# Mutating a minibinder against orotidine 5'-phosphate decarboxylase

Target, orotidine 5'-phosphate decarboxylase: MRDRERLIVALDTSDLKQASRIVDLLAPHVGMFKVGMQLYYSHGPEAVREIMRRGAKVFLDLKLHDIPNTVARAVEVMVDLGVFMFNLHVAGGREMLKRAAETARSRAQEKGVQKPLILGVTVLTSLDEKALREEIGIPKPLRETVKDWAYMAKEAGLDGVVASAQEVELIRKVCGDDFVIVTPGIRPAWAEHGDQKRVTSPAEAVAAGATYLVVGRPVTAAPDPVEAVRKIMDEMEGL

Starting binder: GEEERLMAEVYSLFYQLMRRPSSFSTYERLAEVIERLGITWKEAYQAASEYLDGGGAFDEAFAEAEAS

Computed backbone of the complex, before any changes:
């Protein structure tokens, strides 16, 4: 897979016109854009359609979490919108995960389209070991929970997970080389870290074995977003 | 009337979605109500933002939820 195909640019804004200008500028240079809750819930499905109309692939990041029948209906909507990938919470349980995978396959076949990739969200990066045990109530170590939930996602038929660079090697060992791993929190060496708690350079993520890297403001808020993307790709290639 | 009731439901549903943004059932009902009102999603969002005094509150909540 080419390095430009590995980079996902997060459109972290509720301003669809601004997001569209970024897509116009960057679509020749990157493989995919992430549409999150901020953009999607401010504009509805039009947020996805406007970006796709420009020829761009969309990662729709809504972290679906509902009862299995409801998630199945959501998956039909994702397939009908034509998104390239979307995600849901593994904490929804095996039945929810299986229904999502089954529905994506059957709906894509009915529509004659490529099935979207489905990514599991395991333990949110905002949760540490203590919060997992004491607030969520899971008595297992955090790394073991991530491992077991990634494996459950694979067994249920998901295509991959979202994971930090520190988790990638662990997940690869249990899920194999073909499992998709999307790593957020990417900050290039030349950018300020801001208030993000878990930051990773592009080089670190690639070396760990991530499939896709998500970068936001270091690109979208840069004076020259195209140059920012080129610098990130240089960092990825320097490995 | 019914329009006023449906708009009140839009306000409530956006508030619910802000609190539980991963809930597709809340999103699905919101989409249904917006369609029945005959307005755009953006118009519904703007109205809810104004009603709830959320001149950034929705943006902050959704941005925080997706950053997780």
């Amino acid at each position: 897979m080419r390095d430009r195909e590995r980079l996902i640019v997060a459109l972290d804004t509720s301003d669809l016109k601004q997001a569209s200008r970024i897509v116009d500028l960057l679509a020749p240079h990157v493989g995919m854009f992430k549409v999150g809750m901020q953009l999607y819930y401010s504009h509805g499905p039009e947020a996805v359609r406007e970006i796709m109309r420009r020829g761009a692939k969309v990662f729709l990041d809504l972290k679906l979490h509902d009862i299995p029948n409801t998630v199945a209906r959501a998956v039909e909507v994702m397939v009908d919108l034509g998104v390239f990938m979307f995600n849901l919470h593994v904490a929804g349980g095996r039945e929810m995960l299986k229904r999502a995978a089954e529905t994506a396959r059957s709906r894509a076949q009915e529509k004659g389209v490529q099935k979207p990739l489905i990514l599991g969200v395991t333990v949110l990066t905002s949760l540490d070991e203590k919060a997992l045990r004491e607030e969520i109530g899971i008595p297992k170590p955090l790394r073991e929970t991530v491992k077991d939930w990634a494996y459950m996602a694979k067994e249920a038929g998901l295509d991959g997970v979202v994971a930090s660079a520190q988790e990638v090697e662990l997940i690869r060992k249990v899920c194999g080389d073909d499992f998709v791993i999307v790593t957020p929190g990417i900050r290039p060496a030349w950018a300020e870290h801001g208030d993000q708690k878990r930051v990773t350079s592009p080089a670190e993520a690639v070396a760990a074995g991530a499939t896709y890297l998500v970068v936001g403001r270091p690109v979208t808020a840069a004076p020259d977003p195209v140059e920012a993307v080129r610098k990130i790709m240089d960092e990825m290639e320097g490995l | 009337g019914e329009e006023e009731r449906l708009m009140a439901e839009v306000y409530s549903l956006f508030y619910q979605l802000m609190r539980r943004p991963s809930s597709f059932s809340t999103y699905e009902r919101l989409a249904e109500v917006i369609e029945r009102l005959g307005i755009t999603w953006k118009e519904a969002y703007q109205a809810a933002s104004e009603y709830l005094d959320g001149g950034g509150a929705f943006d902050e909540a959704f941005a925080e939820a997706e950053a997780s």

Every structure and binding effect described here was computed, not measured.

Variant 1. A65S was flagged for a large predicted loss of affinity. Binder A65 had only grazed target M37 and K63, and with serine no reliable complex emerged. A hydroxyl may be unwelcome there, though such faint contacts explain little. The starting design remained the reference.

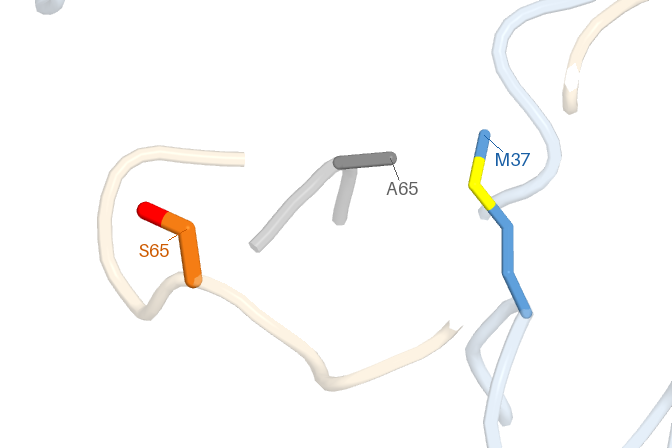
A65S overlaid on the earlier pose near target M37, with the old side chain gray, the new one orange and the target blue. Dashes in these pictures mark polar contacts in a single prediction; the description keeps to bonds found in a majority of the models.

Variant 2. With E66D, predicted binding improved greatly. The shorter acid still lay against target G36 and M37 and hydrogen-bonded to the backbone of M37 and Q38, while a bond to target K63 disappeared. Aspartate may reach that backbone with less strain. Charge relief is a doubtful explanation, since it sat near target D12 in some models, as glutamate had. This variant became the reference.

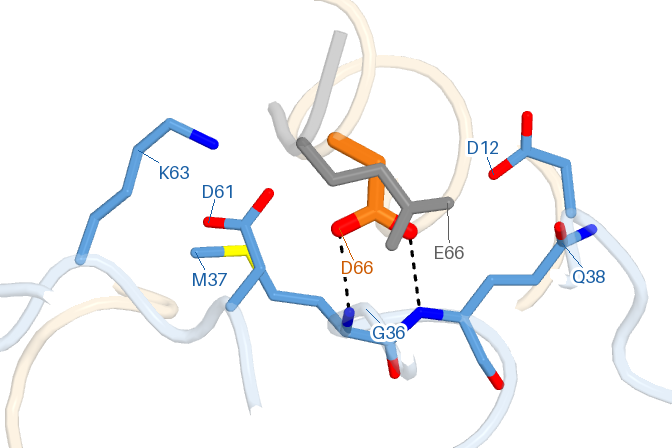
E66D with target D12, G36, M37, Q38 and K63.

Variant 3. Checked in silico, F14Y with F24W looked like an upgrade. Binder F14 had hardly reached target Y41, whereas tyrosine rested against it and hydrogen-bonded to its backbone. Binder W24 stayed among target L64, T70, A74 and V77, trading R73 for the nonpolar M78. Either the added bond or the larger ring could have helped, and both mutations were carried forward.

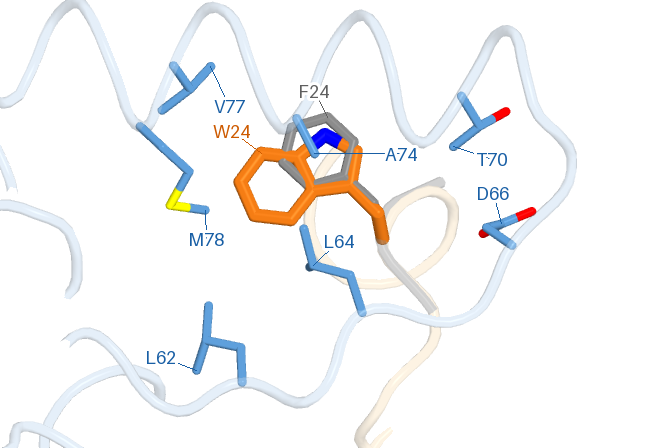
F24W among target L64, T70, A74, V77 and M78.

Variant 4. Under W41Y and Y45L, modelled affinity fell sharply, and the binder could not be placed with confidence. In the reference, binder W41 covered target H43, G44 and P45, while binder Y45 met target Y41 and S42. Shrinking both probably removed too much of the third helix's contact surface, and neither mutation was kept.

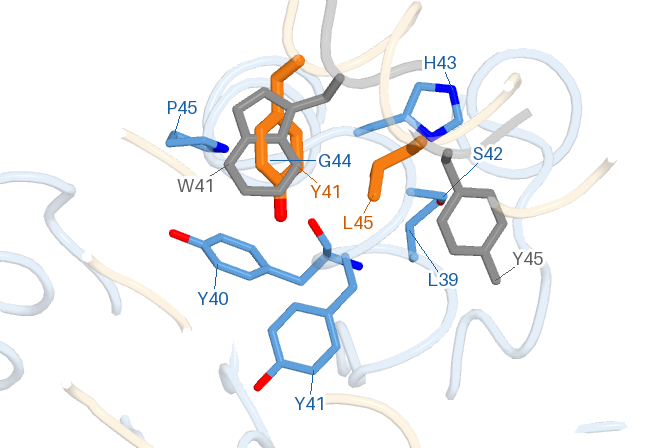
W41Y and Y45L overlaid on the earlier pose beside target residues L39 through P45.

Variant 5. The computed verdict on E28I with Y45F was greatly reduced binding. No dependable pose was found. The pair removed both the acid that formed a salt bridge with target R73 and the hydroxyl of the ring beside target Y41 and S42. Their effects could not be separated, and the reference stood.

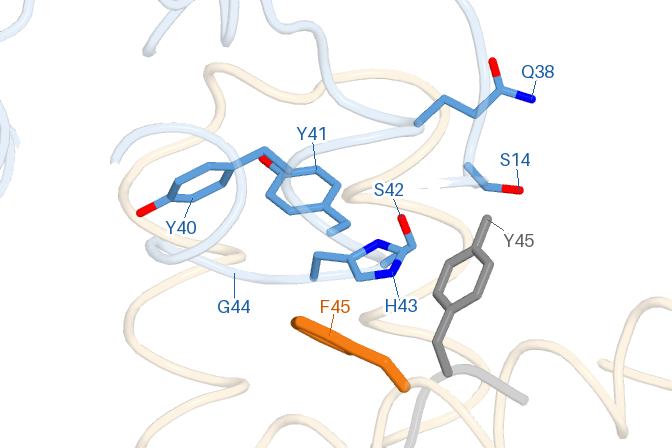
Y45F overlaid on the earlier pose near target S14, Q38, Y41 and S42.

Variant 6. S23H with Y45N drew a flag for a steep drop in predicted affinity. Binder H23 gained a hydrogen bond to target D66, which serine had only brushed. However, binder N45 kept only target S42 and lost Y41, suggesting that the missing aromatic contact outweighed the new bond. The pair was dropped.

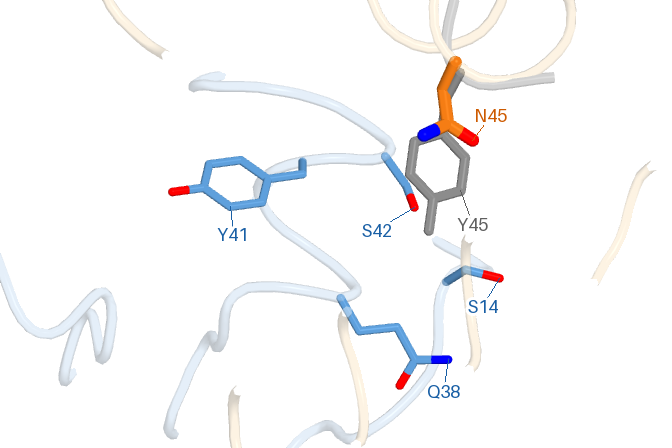
Y45N with target S14, Q38, Y41 and S42.

Variant 7. With L17F and Y45V, modelled binding was severely impaired, leaving no trustworthy pose. Both original residues leaned on target Y41. Phenylalanine may have crowded that ring, or valine, which is short and poorly suited to helices, may have failed to reach it. The reference was unchanged.

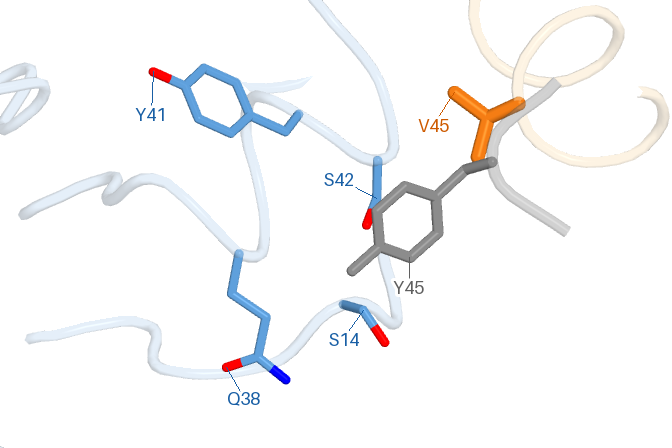
Y45V with target S14, Q38, Y41 and S42.

Variant 8. In silico, E28D with F62Y looked like a major downgrade. No convincing complex formed, and both mutations were discarded. Binder F62 had nestled against target M37, Q38 and Y41, where an extra hydroxyl might not fit. The shorter acid at binder position 28 might also have struggled to reach target R73.

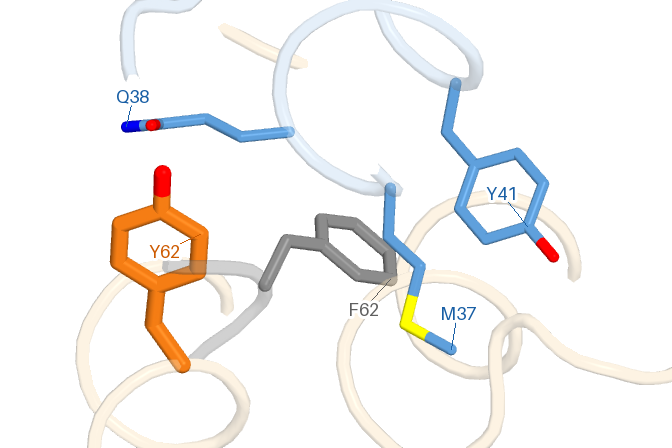
F62Y overlaid on the earlier pose against target M37, Q38 and Y41.

Variant 9. Under Y51H, predicted affinity held steady. Neither residue at this position in the binder's third helix made lasting contact with the target, consistent with the neutral result. The reference kept Y51.

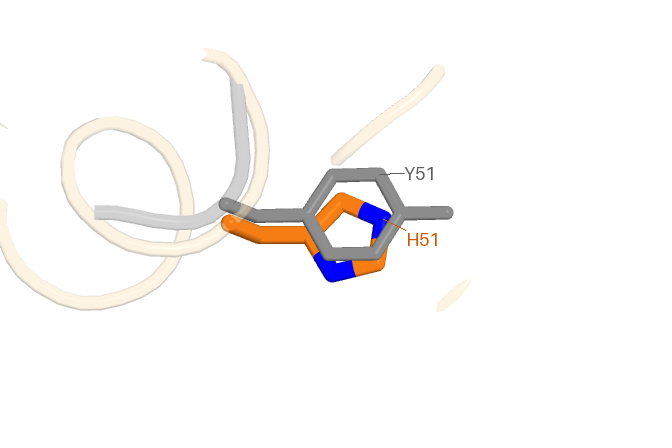
Y51H, with no target residue close enough to draw.

Variant 10. The verdict on Y14I was reduced binding in the model. Isoleucine lost both the packing against target Y41 and the hydrogen bond to its backbone. Binder W41 picked up a bond to that backbone, apparently without making up the difference. This single mutation supported keeping tyrosine at position 14.

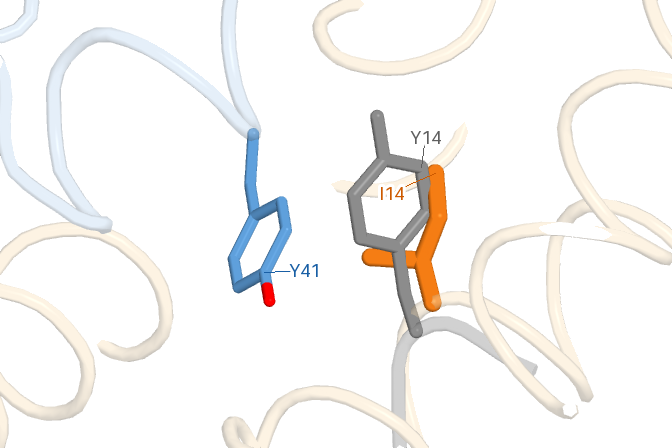
Y14I beside target Y41.

Variant 11. Y14V with W24I was flagged for a large loss of computed affinity, with no reliable placement of the binder. Two aromatics gave way to small branched side chains, which probably left target Y41 less covered and the patch around target L64 and M78 underfilled. Neither was adopted.

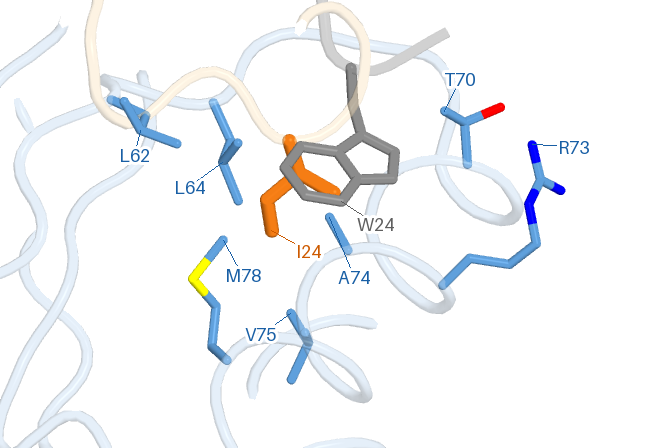
W24I overlaid on the earlier pose among target L64, T70, A74 and M78.

Variant 12. With S22N and D59Y, predicted binding was preserved. In the binder's loop, N22 added a hydrogen bond to the backbone of target L62 and contact with K63. Binder Y59, meanwhile, gave up aspartate's bonds to target S14 and Q38. Gain and loss may have cancelled, and the reference stayed.

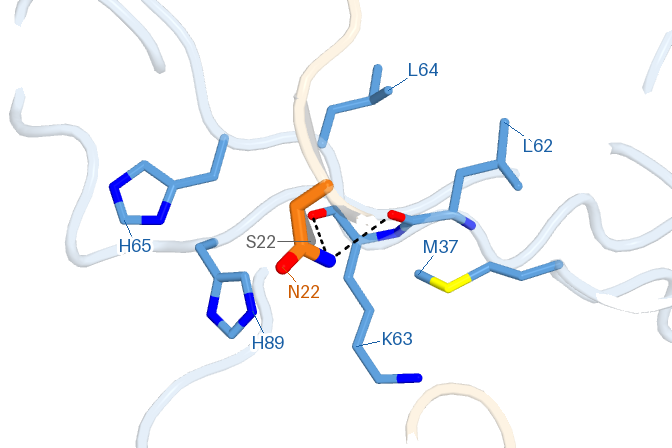
S22N with target L62, K63, L64 and H65.

Variant 13. Checked computationally, F58L with F62L looked like a step up. Binder position 58 had no persistent target contact before or after, and L62 touched target M37, Q38 and Y41 just as phenylalanine had. Binder W41 gained contact with target Y41. Leucine may have let the helices settle more comfortably, but the contacts offered no clear explanation. Both mutations entered the reference.

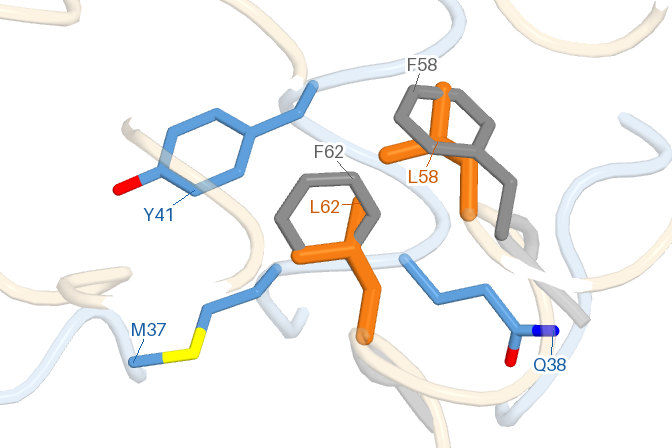
F62L and F58L with target M37, Q38 and Y41.

Variant 14. Under S25H and D66Y, expected affinity went down. Binder H25 retained serine's hydrogen bonds to target D66. At the binder's own position 66, tyrosine reached target K63 but lost G36 and the bonds to the backbone of M37 and Q38. That loss seemed the likelier cause, though it was not tested alone. The pair was set aside.

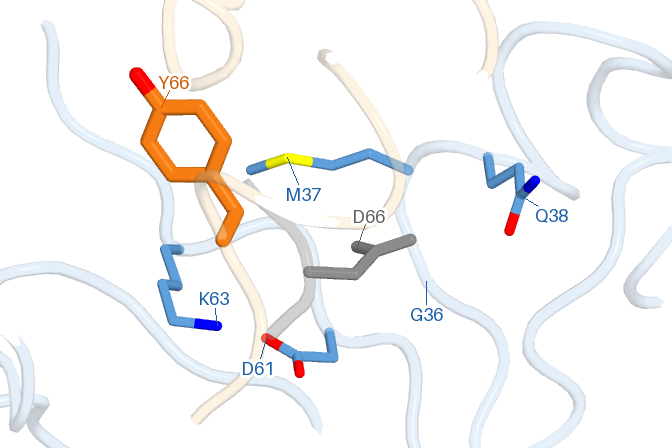
D66Y with target G36, M37, Q38 and K63.

Variant 15. The predicted verdict on E28A was essentially unchanged binding. Alanine gave up the salt bridge to target R73, which suggested that the bridge contributed little, as is common when water competes for charged groups. The reference retained E28.

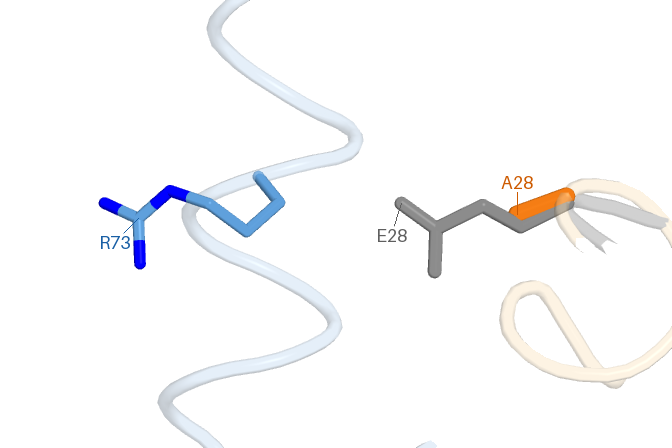
E28A near target R73.

Variant 16. K42Q was flagged as making little difference to predicted affinity. Binder position 42 bonded to target S42 backbone to backbone, which glutamine did just as lysine had. The mutation was not carried forward.

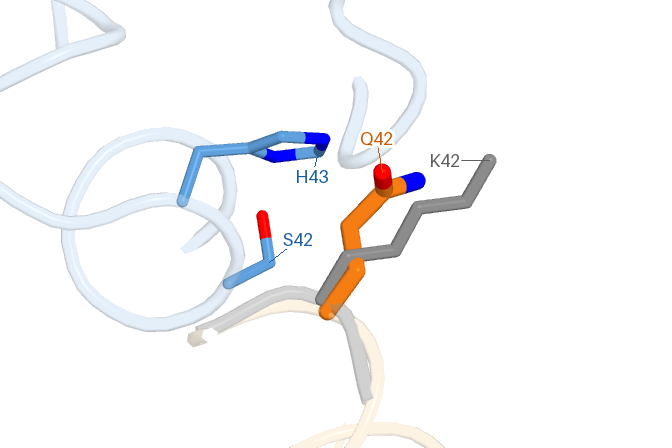
K42Q beside target S42 and H43.

The best design overall was variant 13, which carried F14Y, F24W, F58L, F62L and E66D. It was predicted to bind far better than the start, with a confidently modelled interface.

Final binder: GEEERLMAEVYSLYYQLMRRPSSWSTYERLAEVIERLGITWKEAYQAASEYLDGGGALDEALAEADAS

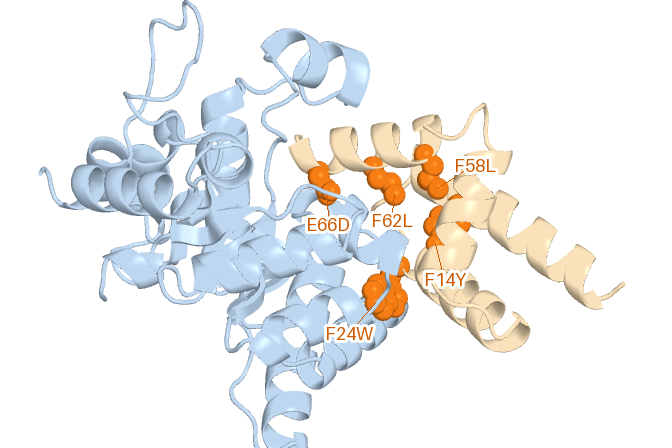
The final complex, with the target pale blue, the binder pale orange and side chains that differ from the start as orange spheres.

The predictions favored a binder that surrounds target Y41 with aromatic and nonpolar side chains, here Y14, L17, Y27, W41, Y45 and L62. Tyrosine at binder position 14 offered both a ring and a hydrogen bond. Every replacement of binder Y45 fared far worse, although each came with a second mutation. Tryptophan at position 24, facing target L64, V77 and M78, and leucines at 58 and 62 were favored too, again on evidence from paired mutations.

Among polar contacts, the clearest preference was for aspartate at binder position 66, bonded to the backbone of target M37 and Q38. Binder positions 28, 42 and 51 each tolerated a substitution. The predictions argued against serine at 65, longer or bulkier residues at 66, and shrinking the aromatics at 14, 24, 41 and 45.